The target was a YkgJ family cysteine cluster protein from Bacillota. Its site lay where the N-terminal helix meets a helical region near the C-terminus, bordered by a short loop and by strands bearing tyrosines.

Target sequence: MNTAYIYLQLYKLFDDVTPVPVDCGQLCDKACCKGDDSGMFLFPGEKEVFNLLNPDWVRIEKTDFTYDYNGKTYTTPIAMCQGYCDRYQRPLACRIFPLTPYLDKSGHMDIIVDPRAKGVCPMAKGFYLEDFDAVFIKNIKKAFSLLMKNKQFKAFMVEYSKYLDEFKRFYK

Starting minibinder, 63 residues: NYNFDTESDDIDIDLAIDYMRNVMGGGPELAVDDLDTDDPDVQELIRNSVRDYVRLMRRLAQQ

In silico complex, binder last:
């Protein structure tokens, strides 16, 4: 499955890179594993990684988040942790947590602190973007600049960024 | 023919794109036809993806 292998290449960018050098993934990784209302959106096509690997620690569910591309409506899946995860099989959204890509109205792609993380992650509450590891930031930019070269991914990002704007209004 | 040298840094990009489209197959999302395949960084992503897939298929064929 070609799409799974694309995401597996991007995952490698985060195998040895963390949001901060001294803070292990305990705080951020546990945030993605909390409760029934916790989970990570899978980006377009990313479900194919889990179809390929079929890991036992995650349940894939549908959300009501959709986007349109080429006359078809796509439903975004969510990866729900079962209380533990394999560091090398975790989804891209978990690997970049508490940061997320954001597409502004001018079409410029930025990396922001995920407004959904501010209730659960100490780094999301207290850190500015420049406080995160420089290689971590660079690798997020690389991964999403590559994904943004796909027309369908761009269509997703338009709707995803509107979705994030709703959260930003709640957190001011 | 798809006789890739997986140890080469310069896999033929047109063959790699064709292989990704026609042999590796695709899900309903992120089709290779929607990628900017003229972009050098996209080309390297495609080469690496094809390289890893071919290496796996060759290992399985040796079993």

Every structure and every judgment about binding here came from computation, with no experimental measurement behind it.

The starting binder met the target's N-terminal helix with the end of helix 1 and one face of helix 2, while the long loop between them reached across to target residues K149 through Q152. Each design was made from the template, meaning the best design up to that point, and compared with it.

The first design combined M20H and M24Q in helix 1, and predicted affinity fell sharply. Both methionines had rested against target N2, and M24 also against target Y5. With polar replacements, the binder could not be placed reliably. Flexible, nonpolar side chains may suit this patch, although the two substitutions were not tested separately.

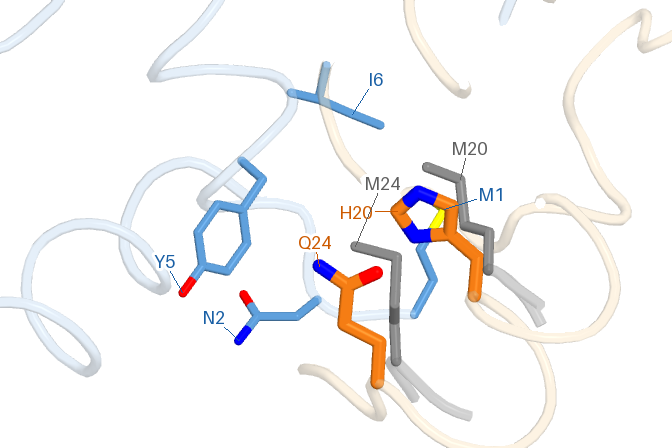
M20H and M24Q beside target M1, N2, Y5 and I6, with old side chains in gray, new ones in orange and target residues in blue. Here and below, any dashes link polar atoms that lie close in one sampled model; a bond that most other predictions lack is treated as absent in the text.

Y53I, in helix 2, underperformed in silico. The tyrosine had leaned on target Y5, and the isoleucine variant had no dependable binding mode. A small branched side chain probably could not reproduce the contact between aromatic rings.

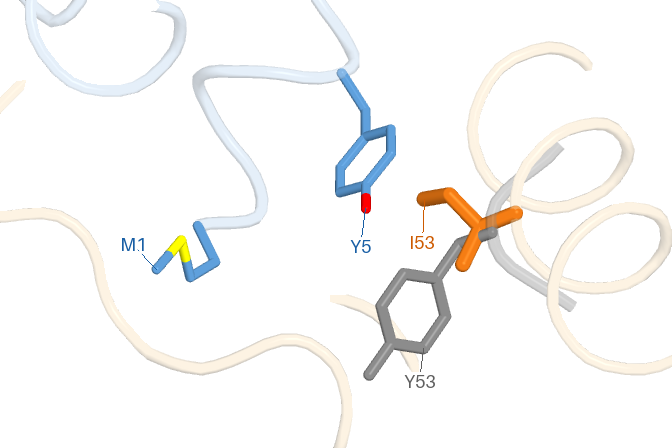
Y53I near target M1 and Y5.

The loop substitutions G25M and E29R were strongly disfavored by the calculation. The backbone of G25 had hydrogen-bonded to target N2. E29 had lain against target P44, G45, Y74 and Q152, with hydrogen bonds to T3, G45 and Y67. No convincing complex remained, perhaps because of the lost glycine flexibility, the reversed charge, or both.

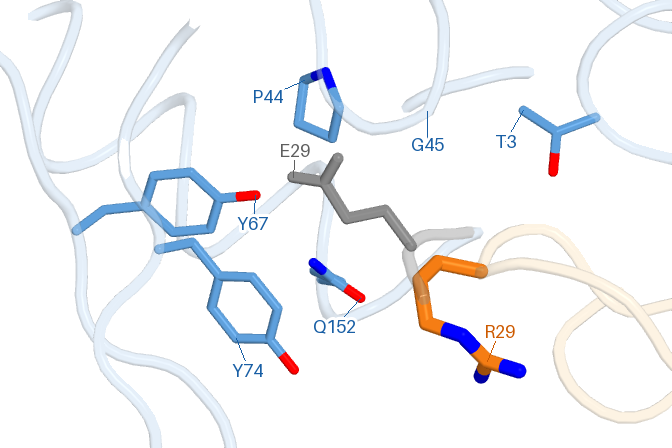
E29R among target T3, P44, G45, Y67, Y74 and Q152.

With S49F in helix 2, the design was expected to be a much weaker binder. The serine had sat against target Y5, and phenylalanine left the binder's position uncertain. The ring was likely too large for the space between the helices.

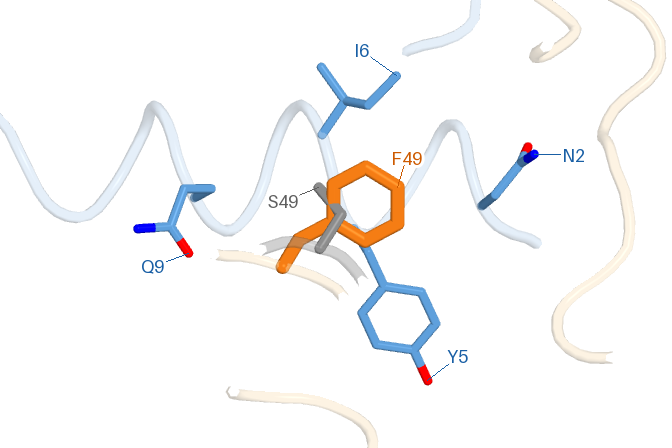
S49F facing target N2, Y5, I6 and Q9.

Pairing G25I in the loop with D41I in helix 2 lowered predicted affinity steeply. D41 had only grazed target L146, whereas G25 had made backbone hydrogen bonds with target N2. The variant found no reliable placement. Suspicion fell on the lost glycine, which allows turns that other residues resist, but it was never changed alone.

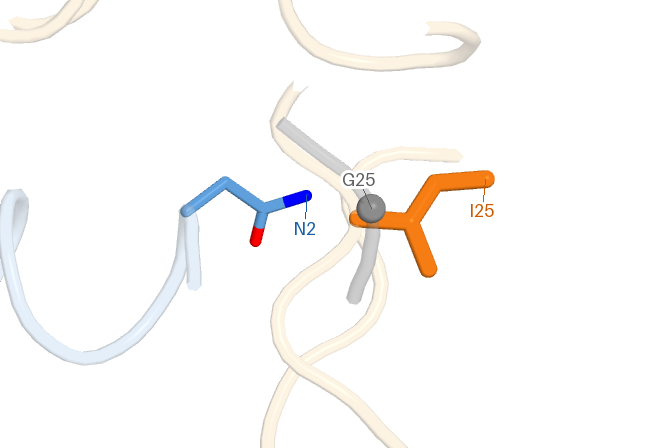
G25I beside target N2, with the variant overlaid on the template's pose.

The calculation disfavored D34Y in the loop. The aspartate had touched and hydrogen-bonded to target Y69, while its backbone paired with that of target K151. The tyrosine variant could not be positioned with confidence, so a poor fit for the bulky ring was only a possible explanation.

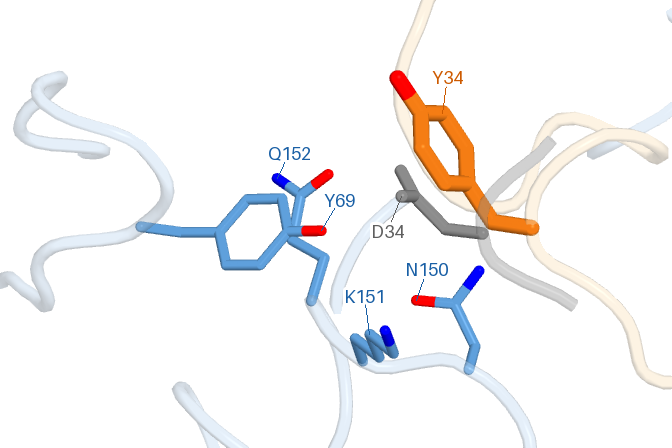
D34Y with target Y69, N150, K151 and Q152.

A design carrying D34K in the loop and N48L in helix 2 underperformed the template in silico. D34 had engaged target Y69 and K151, and N48 had met target Q9 through packing and a backbone hydrogen bond. No trustworthy arrangement emerged, and the effect of reversing a charge could not be separated from that of removing a polar side chain.

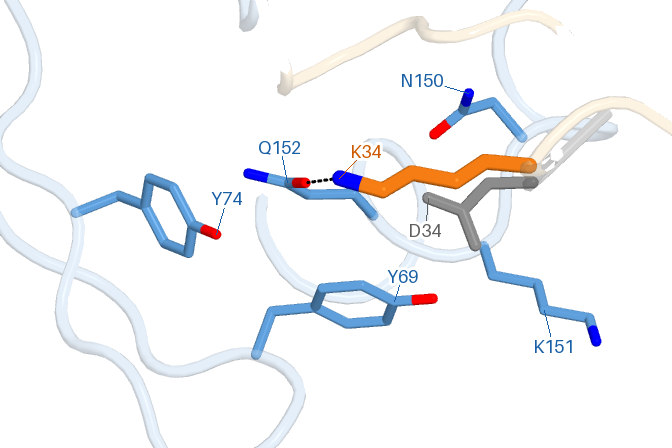
D34K near target Y69, Y74, K151 and Q152.

With D39S in the loop and N48D in helix 2, predicted affinity rose. S39 stayed against target K149, replacing the aspartate's salt bridge with a hydrogen bond, and binder D41 gained a salt bridge to that lysine. D48 kept the contacts with target Q9, while binder E29 lost its packing against target G45. The rearrangement around the lysine may have helped, though neither substitution could be credited alone. Both were carried into the template.

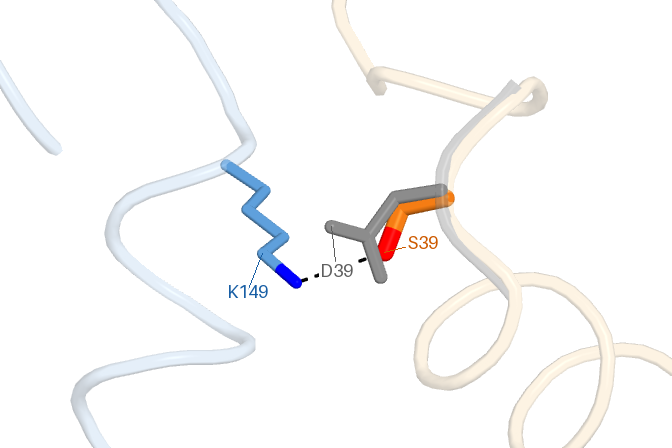
D39S beside target K149.

L45E and D52E, both in helix 2, were heavily disfavored by the calculation. L45 had nestled against target I6, Q9 and L146. D52 had touched target Y5, hydrogen-bonded to Q9 and formed a salt bridge with K12. The new complex was poorly defined. Placing a charge in a largely nonpolar patch was a plausible cause, but lengthening the acid at position 52 may also have mattered.

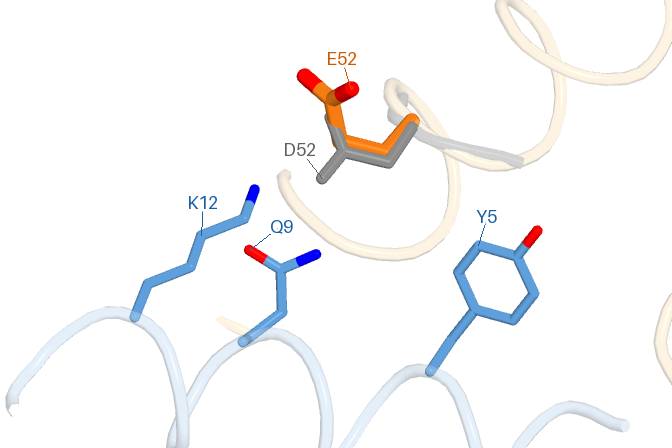
D52E near target Y5, Q9 and K12, with the variant overlaid on the template's pose.

Predicted affinity fell with the loop substitution A31V. Valine kept the backbone hydrogen bond to target N150, but binder L45 lost contact with target L146, and binder D48 lost its backbone hydrogen bond to target Q9. The local contacts did not explain the result, though the branched residue may have altered how the loop positioned helix 2.

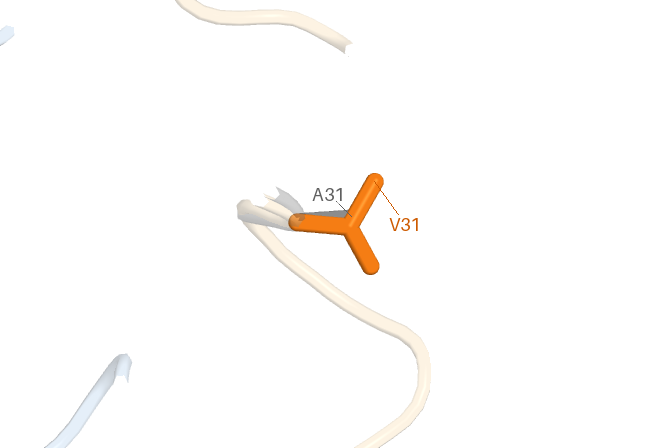
A31V, with no target residue close enough to be drawn.

V42R, in helix 2, was expected to make a far weaker binder. The valine had lain against target K149, and with arginine there was no credible binding geometry. A long, positive side chain beside that lysine probably brought both crowding and repulsion.

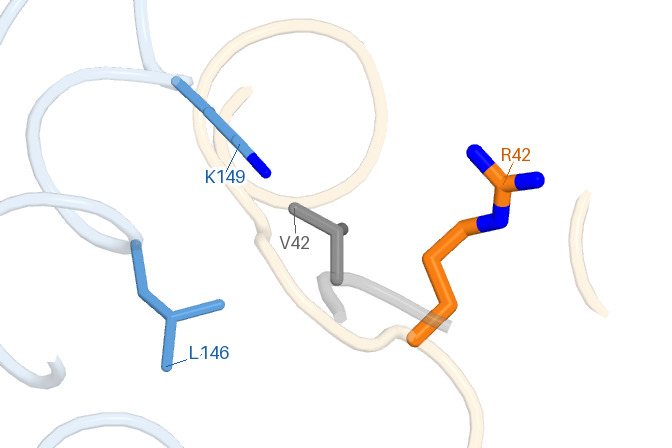
V42R near target L146 and K149, with the variant overlaid on the template's pose.

In the loop, E29S underperformed by a wide margin in silico. The glutamate had stretched along target P44, Y74 and Q152 to hydrogen-bond with the backbone of G45, while its own backbone bonded to target T3. Serine was presumably too short to span this surface, and the binder's placement became unreliable.

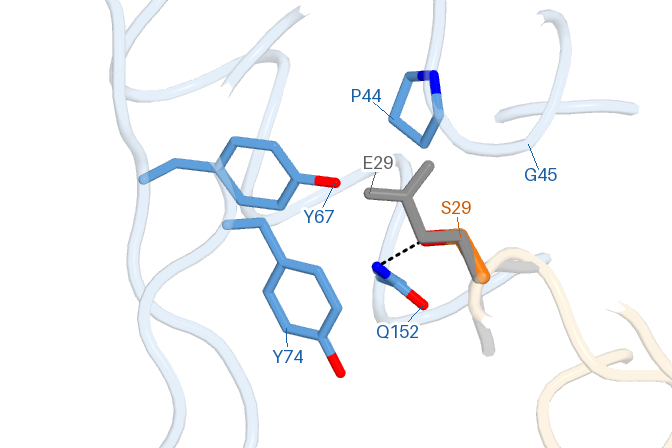
E29S with target P44, G45, Y67, Y74 and Q152.

S49V, in helix 2, was favored by the calculation. Where serine had touched only target Y5, valine reached I6 and Q9 as well. Elsewhere, binder D41 lost its salt bridge, and binder L45 and D52 lost their packing against target I6 and Y5, respectively. Taken with S49F, this suggested room for a small nonpolar side chain but not for a ring. The template now included V49.

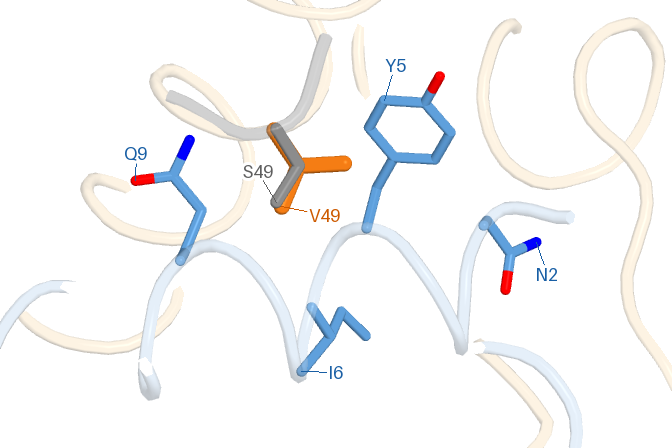
S49V facing target N2, Y5, I6 and Q9.

Combining D34L and S39V in the loop caused a large fall in predicted affinity. L34 gave up the aspartate's contacts with target Y69 and K151 and only brushed K149. V39 touched target K149 without serine's hydrogen bond. Binder L30 gained contact with target L147, but the backbone hydrogen bonds from binder L30 and A31 to target Q152 and N150 disappeared. Together the substitutions seemed to unseat the loop.

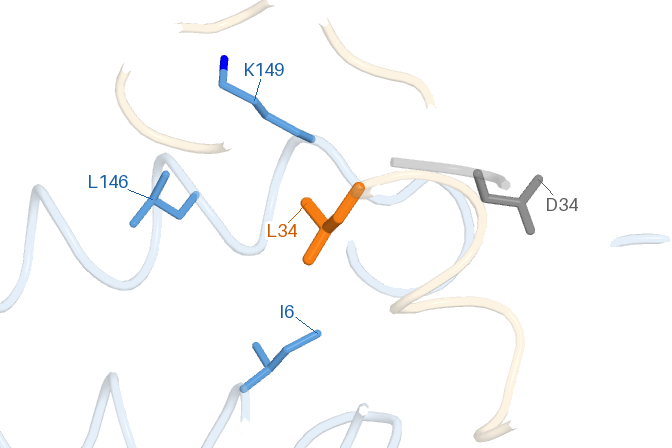
D34L near target I6, L146 and K149, with the previous binder overlaid on the new pose.

The loop substitution L35W outperformed the template in silico. Leucine had touched only target N150, whereas tryptophan spread across I6, L147, K149 and N150. Binder D41 regained its salt bridge with target K149, although binder A31 lost its backbone hydrogen bond to target N150. The broad indole ring probably helped by bridging the two helical parts of the site. W35 was carried forward.

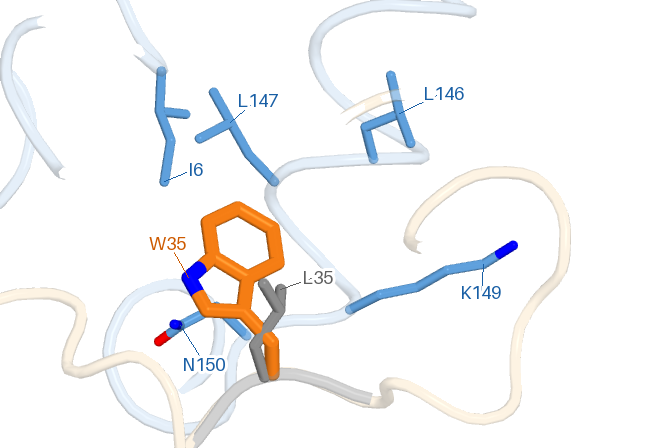
L35W among target I6, L146, L147, K149 and N150.

D34L on its own left predicted affinity about the same, and it was not kept. Leucine lost the hydrogen bond to target Y69 but still rested on that ring and preserved the backbone pairing with target K151. Binder L30 gained packing against target Q152, and binder W35 lost contact with target K149. The hydrogen bond therefore looked dispensable here. The earlier fall with D34L may have reflected S39V, the combination, or the absence of W35.

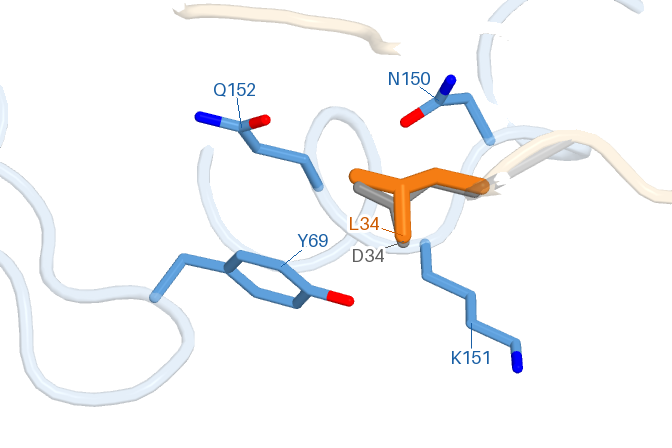
D34L with target Y69, N150, K151 and Q152.

The calculation had no clear preference for or against S39Y in the loop, so serine stayed. Tyrosine lay against target K149 without the hydrogen bond, suggesting that this bond mattered little or that ring contact made up for it.

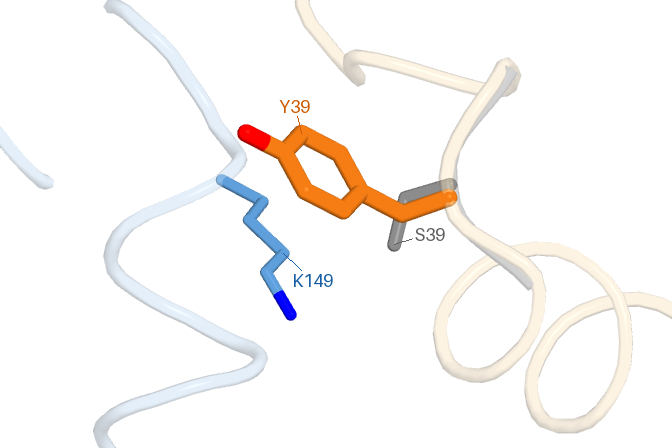
S39Y beside target K149.

L30E in the loop, together with V42W in helix 2, was expected to give a weaker binder. L30 had been tucked among target T3, Y7, P44 and N150, with a backbone hydrogen bond to Q152, but glutamate made no lasting contact. The binder shifted, and W42 touched target M1 as well as K149. Binder M20 left target N2 and I6 to join binder R21 against target M1, while binder V32 met target P44. Charging a nonpolar anchor was a likely cause, though the bulk of W42 could have contributed.

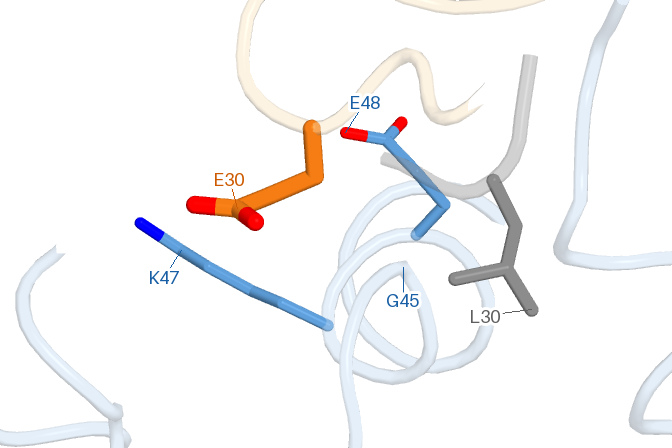
L30E near target G45, K47 and E48, with the previous binder overlaid on the new pose.

The best design overall carried L35W, D39S, N48D and S49V. Its interface was modelled with confidence, and its predicted affinity was far above that of the starting binder.

Final sequence: NYNFDTESDDIDIDLAIDYMRNVMGGGPELAVDDWDTDSPDVQELIRDVVRDYVRLMRRLAQQ

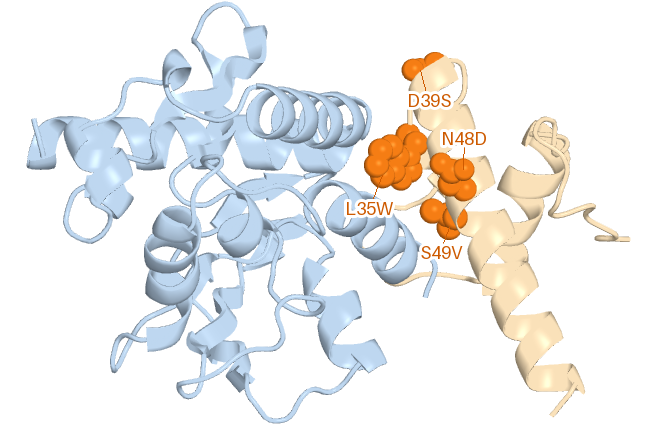
The final complex, with the target in pale blue, the binder in pale orange and the side chains of W35, S39, D48 and V49 as orange spheres.

For this target, the predictions favored nonpolar side chains sized to the surface around its I6: a broad aromatic at binder position 35 and a small branched residue at 49, where phenylalanine was disfavored. Single substitutions also supported keeping the long glutamate at 29, beside target P44 and G45, and the aromatic ring at 53, against target Y5. Paired substitutions argued less firmly for methionines at 20 and 24, glycine at 25, leucines at 30 and 45, and aspartate at 52 opposite target Q9 and K12.

Around target K149, the favored binder had valine at 42, aspartate at 41 and serine or tyrosine at 39, the serine having arrived together with aspartate at 48. With W35 present, position 34 accepted aspartate or leucine, both preserving the backbone pairing with target K151. The predictions argued against arginine at 42, tyrosine at 34 and valine at 31, and more tentatively against charges at 30 or 45 and changes that pulled the loop's backbone away from the target.